User: The target is an ankyrin repeat domain-containing protein from Alicyclobacillus fastidiosus: MEFIKHDDPLAISFVRAVKTGNLDALRRLLNEVPGLASKRAIDNKGGSRTTLHVVTDWPGYYPNGPVIVKMLIDAGADPNGSATGGTFSETPLHWAASSDDVDVAAALIDGGANIEVSGGQLVVATAHHWTMQ

The starting nanobody, numbered sequentially, is: QVQLQESGGGLVQAGGSLRLSCAASGSISGARILGWYRQAPGKQRELVAAIIGSSLLVYANSVKGRFTISRDNAANTVYLQMNSLKPEDTAVYYCNVNLLPEPHSFPRYWGQGTQVTVSS

This is the structural model for those sequences.
Amino acid sequence: MEFIKHDDPLAISFVRAVKTGNLDALRRLLNEVPGLASKRAIDNKGGSRTTLHVVTDWPGYYPNGPVIVKMLIDAGADPNGSATGGTFSETPLHWAASSDDVDVAAALIDGGANIEVSGGQLVVATAHHWTMQ
Amino acid sequence: QVQLQESGGGLVQAGGSLRLSCAASGSISGARILGWYRQAPGKQRELVAAIIGSSLLVYANSVKGRFTISRDNAANTVYLQMNSLKPEDTAVYYCNVNLLPEPHSFPRYWGQGTQVTVSS
Repeated sequence: MEFIKHDDPLAISFVRAVKTGNLDALRRLLNEVPGLASKRAIDNKGGSRTTLHVVTDWPGYYPNGPVIVKMLIDAGADPNGSATGGTFSETPLHWAASSDDVDVAAALIDGGANIEVSGGQLVVATAHHWTMQ
Repeated sequence: QVQLQESGGGLVQAGGSLRLSCAASGSISGARILGWYRQAPGKQRELVAAIIGSSLLVYANSVKGRFTISRDNAANTVYLQMNSLKPEDTAVYYCNVNLLPEPHSFPRYWGQGTQVTVSS
């Protein structure tokens, strides 16, 4: 698993493309950087997240979210990769469920996301103040 | 800590129906992933059905069209309606609830299980 710093210009450009739903920019980045979809962003504390965690990051509902999920998985992103460095080892599906972003959650499941990660139970950390609207 | 108690299992003839209930000792209104799993003797625990977020329902292919998962937040209960039961549905059924984090980080809870036995 390769890492890039979260403040690297590449990471910043990727996050912008995803969170604005810019499919053309995302496609260009994926073509220009082989293996980008399978990289992890690492923060200053050693915590990391996958490219799919960007699409599912709170508050969710980014434009073209389900399409971006499919693009990333087709380009090699692992829908079952867990974020690290927090109290919990959360997958992108956990984040989509937390945001109630059901279309992105469905796209993750269509792409092979497990509801329960094999090899043990995952502890789910979710923001609860918006989950029961 | 939330405790889960499954009920509604038992012995039933093939083609019959059972309704499983999973009563929680505390609120499940914040749960974002709720599910039913089953484990037959000598097999690994497998997903049967899940509710993801407010409205996404997921079923194992082997139970689609026969089983229905639902929740009642006011009753703090998750249900599994099982119709057209087959001998291969024989297993211990477990409910699982992924709640919002507490300070000690225990978002997933499992019940003790309820036995379902389907006779041919």

Model: Every structure here is computed, and every verdict on binding is a prediction drawn from a modelled interface, not a measurement.

User: What happens with Ser29Glu in CDR1 and Ser54Asn in CDR2?

Model: This pair is predicted to diminish binding sharply, leaving no reliable pose. Ser29 has no lasting target contact, but Ser54 hydrogen-bonds to the target's Asp100 through both backbone and side chain. The longer asparagine may spoil that geometry, although the substitutions are not tested separately. The starting design remains the reference.

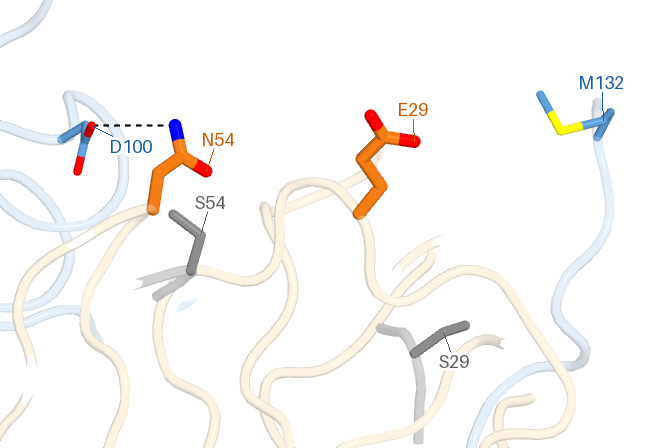
Ser54Asn and Ser29Glu are shown with the target's Asp100 and Met132, with old side chains in gray, new ones in orange and target residues in blue. The close-ups each come from a single predicted structure, whose polar contacts are dashed; the text counts only contacts that most of the models share.

User: How about Ser29Pro with Ser55Pro?

Model: The modelled interface deteriorates badly, and the mutant cannot be placed with confidence. Ser29 contributes no steady contact and Ser55 only grazes the target's Val102, so lost contacts explain little. Proline restricts the backbone and removes its amide hydrogen, which could distort either loop.

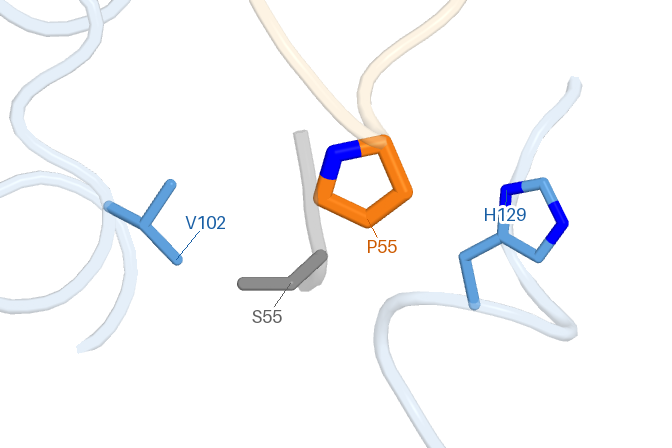
Ser55Pro is shown with the target's Val102 and His129.

User: And Pro107Asp, in CDR3?

Model: Predicted binding is improved, and this mutant becomes the reference. Neither proline nor aspartate holds a contact with the target here, but the pose shifts and the neighboring binder residue Phe106 gains packing against the target's Glu90. The benefit looks indirect, perhaps because CDR3 settles differently without the rigid proline.

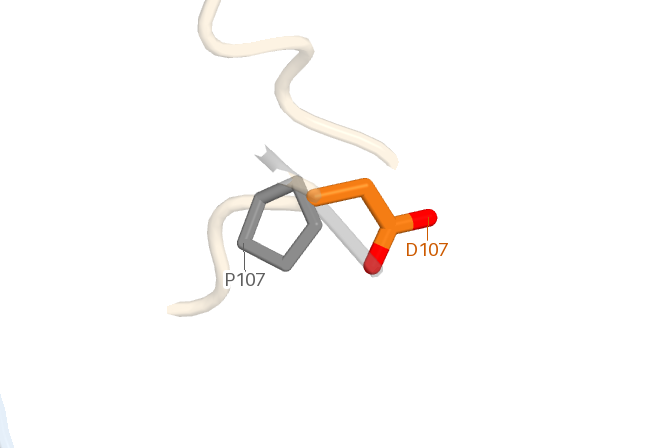
Pro107Asp is shown with the old binder laid onto the new pose and no target residue close enough to draw.

User: With Asp107 in place, what do Ser54His and Tyr59Met do?

Model: The predicted effect is strongly negative, with no dependable pose. In the reference, Ser54 bonds to the target's Asp100, while Tyr59 pairs backbone to backbone with the target's Val123 and rests against Ala125. Histidine may be too bulky for the serine's niche, and methionine lacks tyrosine's flat ring. Either could be responsible.

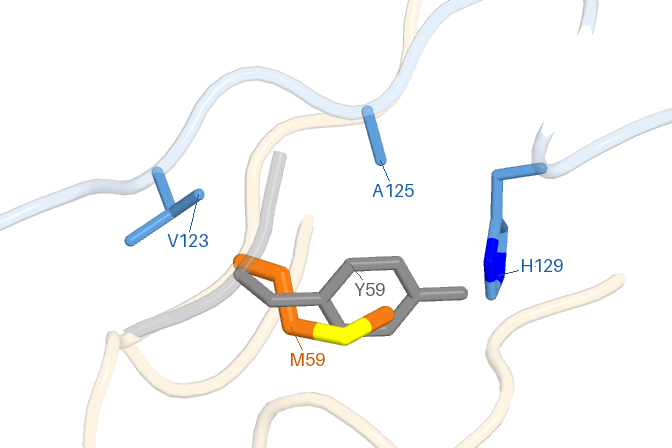
Tyr59Met is shown on the earlier design's pose with the target's Val123, Ala125 and His129.

User: What about Phe106Thr and Arg108Gln in CDR3?

Model: Predicted binding is greatly reduced, and no convincing complex forms. Phe106 packs against the target's Glu90 and His94 and makes a backbone hydrogen bond to Glu90, whereas Arg108 merely brushes His94. Threonine offers far less packing surface, and glutamine removes a positive charge facing an acidic target surface. Both changes may cost something.

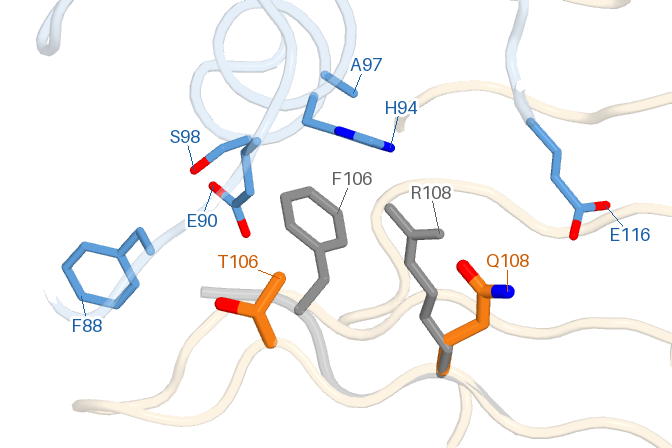
Phe106Thr and Arg108Gln are shown on the earlier design's pose with target residues including Glu90, His94 and Glu116.

User: Suppose Ser55Met is combined with Phe106Ala?

Model: The modelled interface deteriorates severely, leaving the pose uncertain. Alanine strips away the ring lying against the target's Glu90 and His94, and methionine adds bulk where serine just reaches the target's Val102. Both mutants lacking Phe106 fare poorly, which suggests the ring matters, though each carries another substitution.

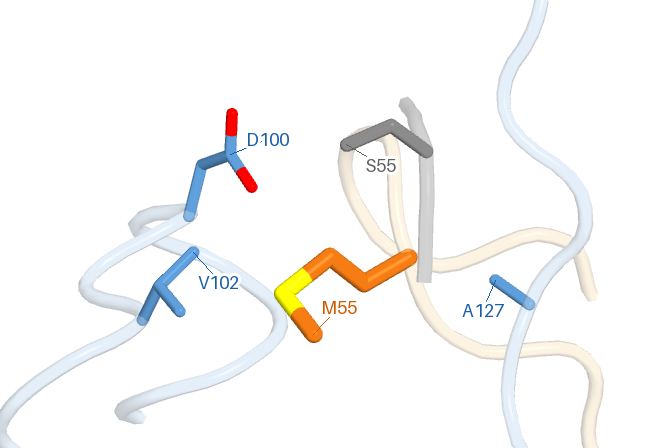
Ser55Met is shown with the target's Asp100, Val102 and Ala127.

User: How do Ile33Lys in CDR1 and Ser105Asn in CDR3 fare?

Model: They are predicted to diminish binding heavily, and the mutant finds no reliable placement. Ile33 sits against the target's His94 and Ala97, where burying a charged lysine would probably be costly. Ser105 bonds to the target's Glu90 through its backbone, which asparagine could in principle still do. That makes lysine the likelier cause, without proving it.

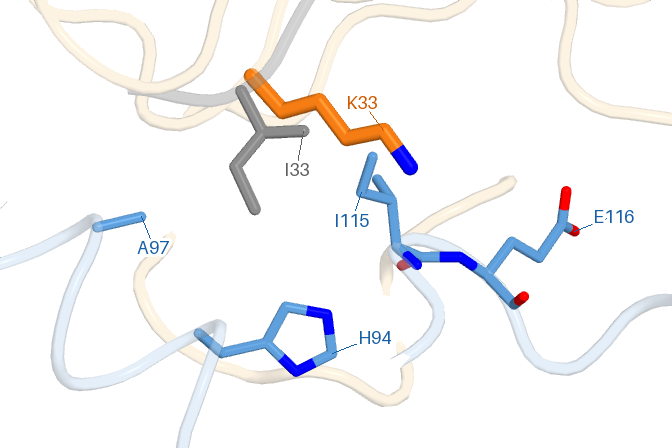
Ile33Lys is shown on the earlier design's pose with the target's His94, Ala97, Ile115 and Glu116.

User: What comes of Ser55Thr with Tyr59Val?

Model: The predicted effect is very negative, with no trustworthy pose. Threonine is a modest change at a position hardly touching the target's Val102. Valine suits a strand and could keep the backbone bond to the target's Val123, but it may not reach Ala125 as tyrosine does. Their separate effects are unknown.

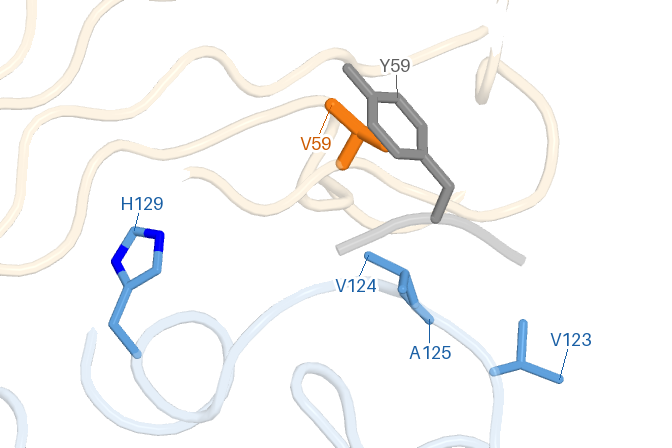
Tyr59Val is shown with the target's Val123, Val124, Ala125 and His129.

User: And Arg32Thr in CDR1 with Ile52Pro in CDR2?

Model: Predicted binding is drastically reduced, and the model settles on no clear pose. Arg32 lies against the target's Ala97 and Ser98, and Ile52 fills a hydrophobic patch formed by the target's Leu93, Ala97 and Ile115. Threonine shortens the reach and proline may bend the CDR2 strand, so two neighboring supports are probably weakened together.

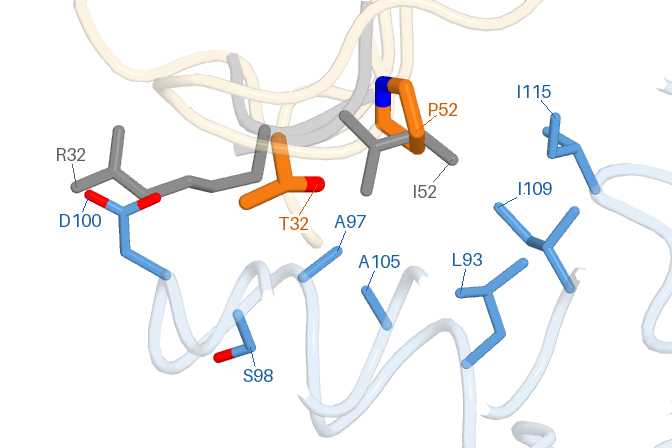
Ile52Pro and Arg32Thr are shown on the earlier design's pose with target residues including Leu93, Ala97, Ser98 and Ile115.

User: What do Leu99Ile and Arg108Lys do in CDR3?

Model: The modelled interface improves, and both substitutions join the reference. The pose shifts, and where Arg108 only skimmed the target's His94, Lys108 forms a salt bridge with the target's Glu116. Binder position 99 has no steady contact before or after. The charge pair is the visible explanation, but isoleucine could help by shaping the loop.

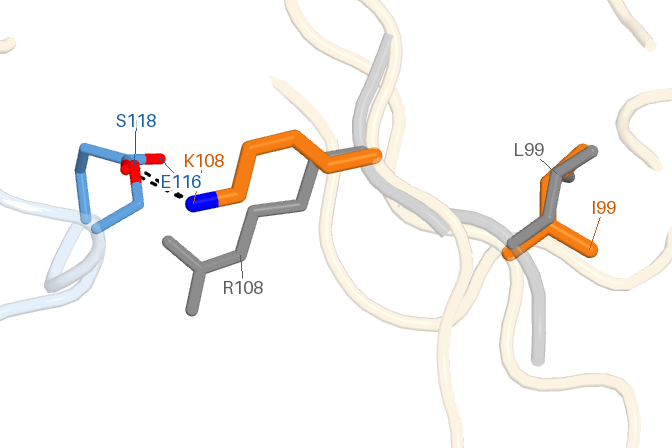
Arg108Lys and Leu99Ile are shown with the target's Glu116 and Ser118, with the old binder laid onto the new pose.

User: On that background, what about Pro101Leu and Ser105Val?

Model: These are predicted to boost binding, so both are carried forward. Neither new side chain steadily touches the target. Pro101 did not either, while Ser105 gives up packing on the target's Phe88 and its backbone bond to Glu90, and the binder's Phe106 also loses its packing on Glu90.

In the shifted pose, however, the binder's Arg32 hydrogen-bonds to the backbone of the target's Ala97 and Ser98, and its Ile52 trades the target's Ile109 for Leu93. A reshaped CDR3 may let the other loops sit better, though neither substitution can be credited alone.

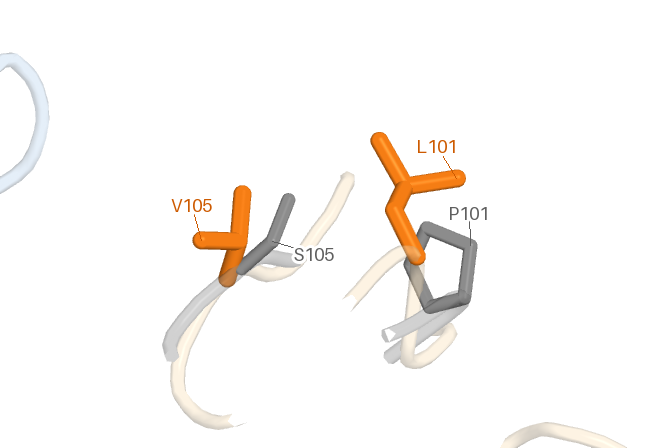
Ser105Val and Pro101Leu are shown with the old binder laid onto the new pose and no target residue close enough to draw.

User: How does Gly53Lys with Tyr59Asp compare?

Model: The predicted effect is strongly negative. Gly53 scarcely touched the target's Asp100 and Val102, and Lys53 now packs against Asp100 and forms a salt bridge with it. Yet the binder's Ser54 loses both bonds to that aspartate, and Ile52 leaves the target's Ile115. Asp59 bonds to the backbone of the target's Thr126 instead of Val123, without tyrosine's packing on Ala125. One new charge pair apparently cannot make up for a displaced CDR2.

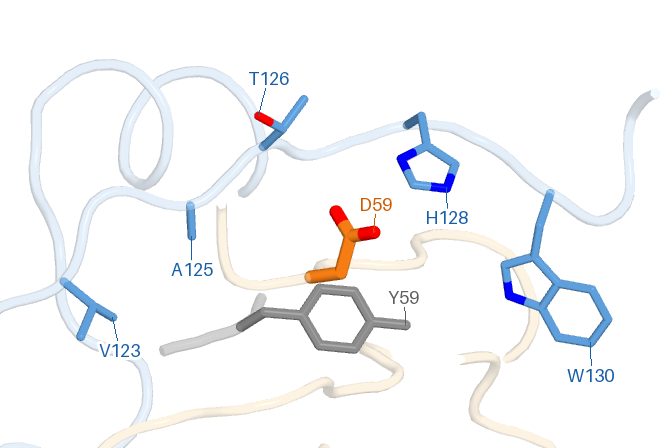
Tyr59Asp is shown with target residues including Val123, Ala125 and Thr126.

User: What about Ile33Leu with Pro103Ala?

Model: Predicted binding is reduced, though less severely. Ile33 packed against the target's His94 and Ala97, whereas leucine only grazes those residues and Ile115. The binder's Arg32 also loses its bond to the Ala97 backbone. Ala103 keeps proline's contact with the target's Trp58, so side-chain shape at position 33 seems the likelier issue.

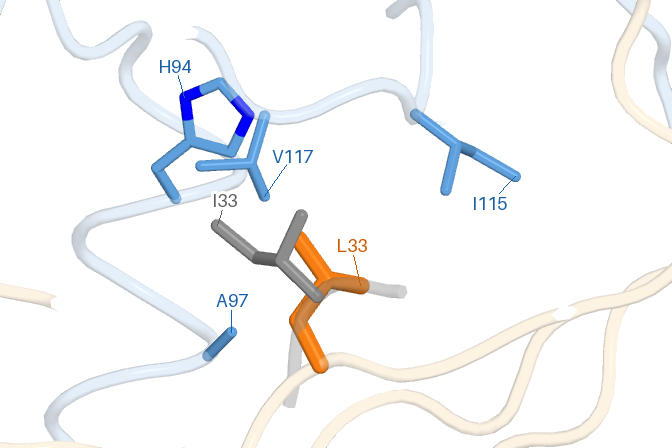
Ile33Leu is shown with the target's His94, Ala97, Ile115 and Val117.

User: And Arg32Leu together with Gly53Arg?

Model: The modelled interface deteriorates sharply, and no credible pose remains. Leucine cannot donate the side-chain hydrogen bonds that Arg32 makes to the backbone of the target's Ala97 and Ser98. Arginine at binder position 53, like lysine before it, may crowd the space beside the target's Asp100 and Val102.

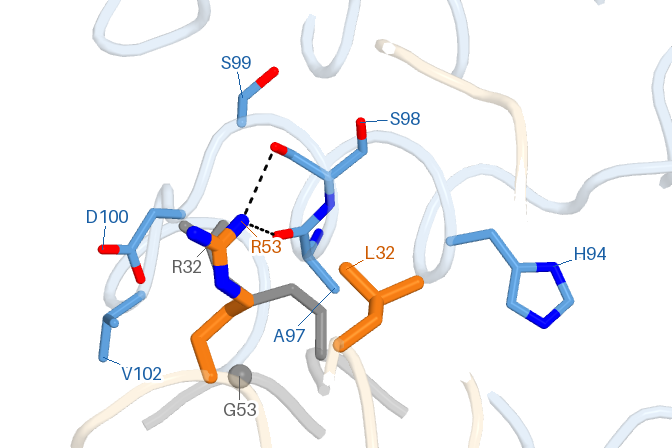
Arg32Leu and Gly53Arg are shown with target residues including Ala97, Ser98, Asp100 and Val102.

User: What does Glu102Arg do in CDR3?

Model: Predicted binding is essentially unchanged, and the reference keeps glutamate. Both side chains only brush the target's Ser98, so charge here seems to matter little.

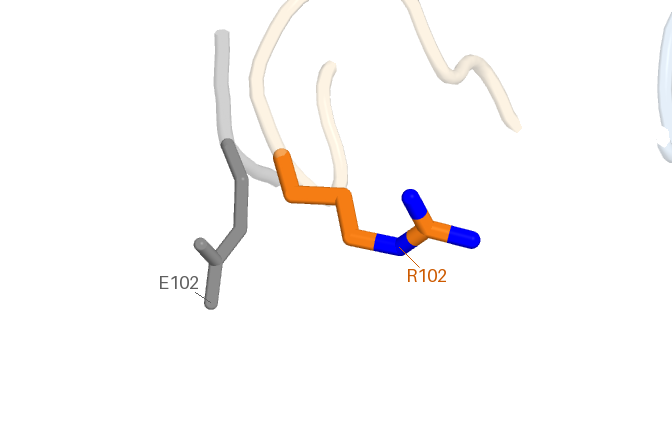
Glu102Arg is shown with no target residue close enough to draw.

User: Which design comes out best, and what does this target want?

Model: The best combines Leu99Ile, Pro101Leu, Ser105Val, Pro107Asp and Arg108Lys, all in CDR3. Its predicted binding is greatly improved over the start, with a moderately confident modelled interface: QVQLQESGGGLVQAGGSLRLSCAASGSISGARILGWYRQAPGKQRELVAAIIGSSLLVYANSVKGRFTISRDNAANTVYLQMNSLKPEDTAVYYCNVNILLEPHVFDKYWGQGTQVTVSS

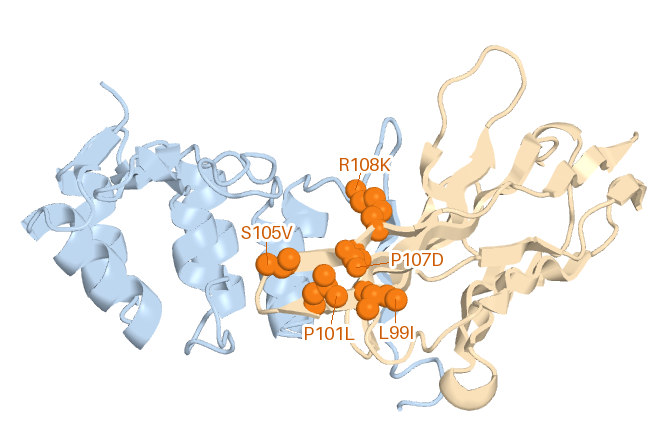
The final complex is shown with the target in pale blue, the binder in pale orange and side chains that differ from the start as orange spheres.

The predictions favor keeping CDR2 intact. The binder's hydrophobic Ile52, Leu56 and Val58 cover the target's Leu93, Val102, Ile109 and Ile115, and its small, polar Ser54 bonds to Asp100. The binder's Leu57, Tyr59 and Asn61 pair by backbone with the target's Ala125, Val123 and Gln121.

Around the target's His94 to Ser98, the models favor the binder's Arg32 as a hydrogen-bond donor, branched Ile33 and aromatic Phe106. The binder's His104, never substituted, packs and bonds around the target's Trp58 and Ser98. The target's Glu116 takes a salt bridge from Lys108 and packing from framework Tyr37 and Trp110.

Although paired substitutions blur individual causes, the predictions argue against bulk at binder positions 53 and 54, proline in CDR2, charge at 33, and losing Arg32 or the rings at 59 and 106. They favor instead varying CDR3 positions that make little direct contact, while preserving these anchors.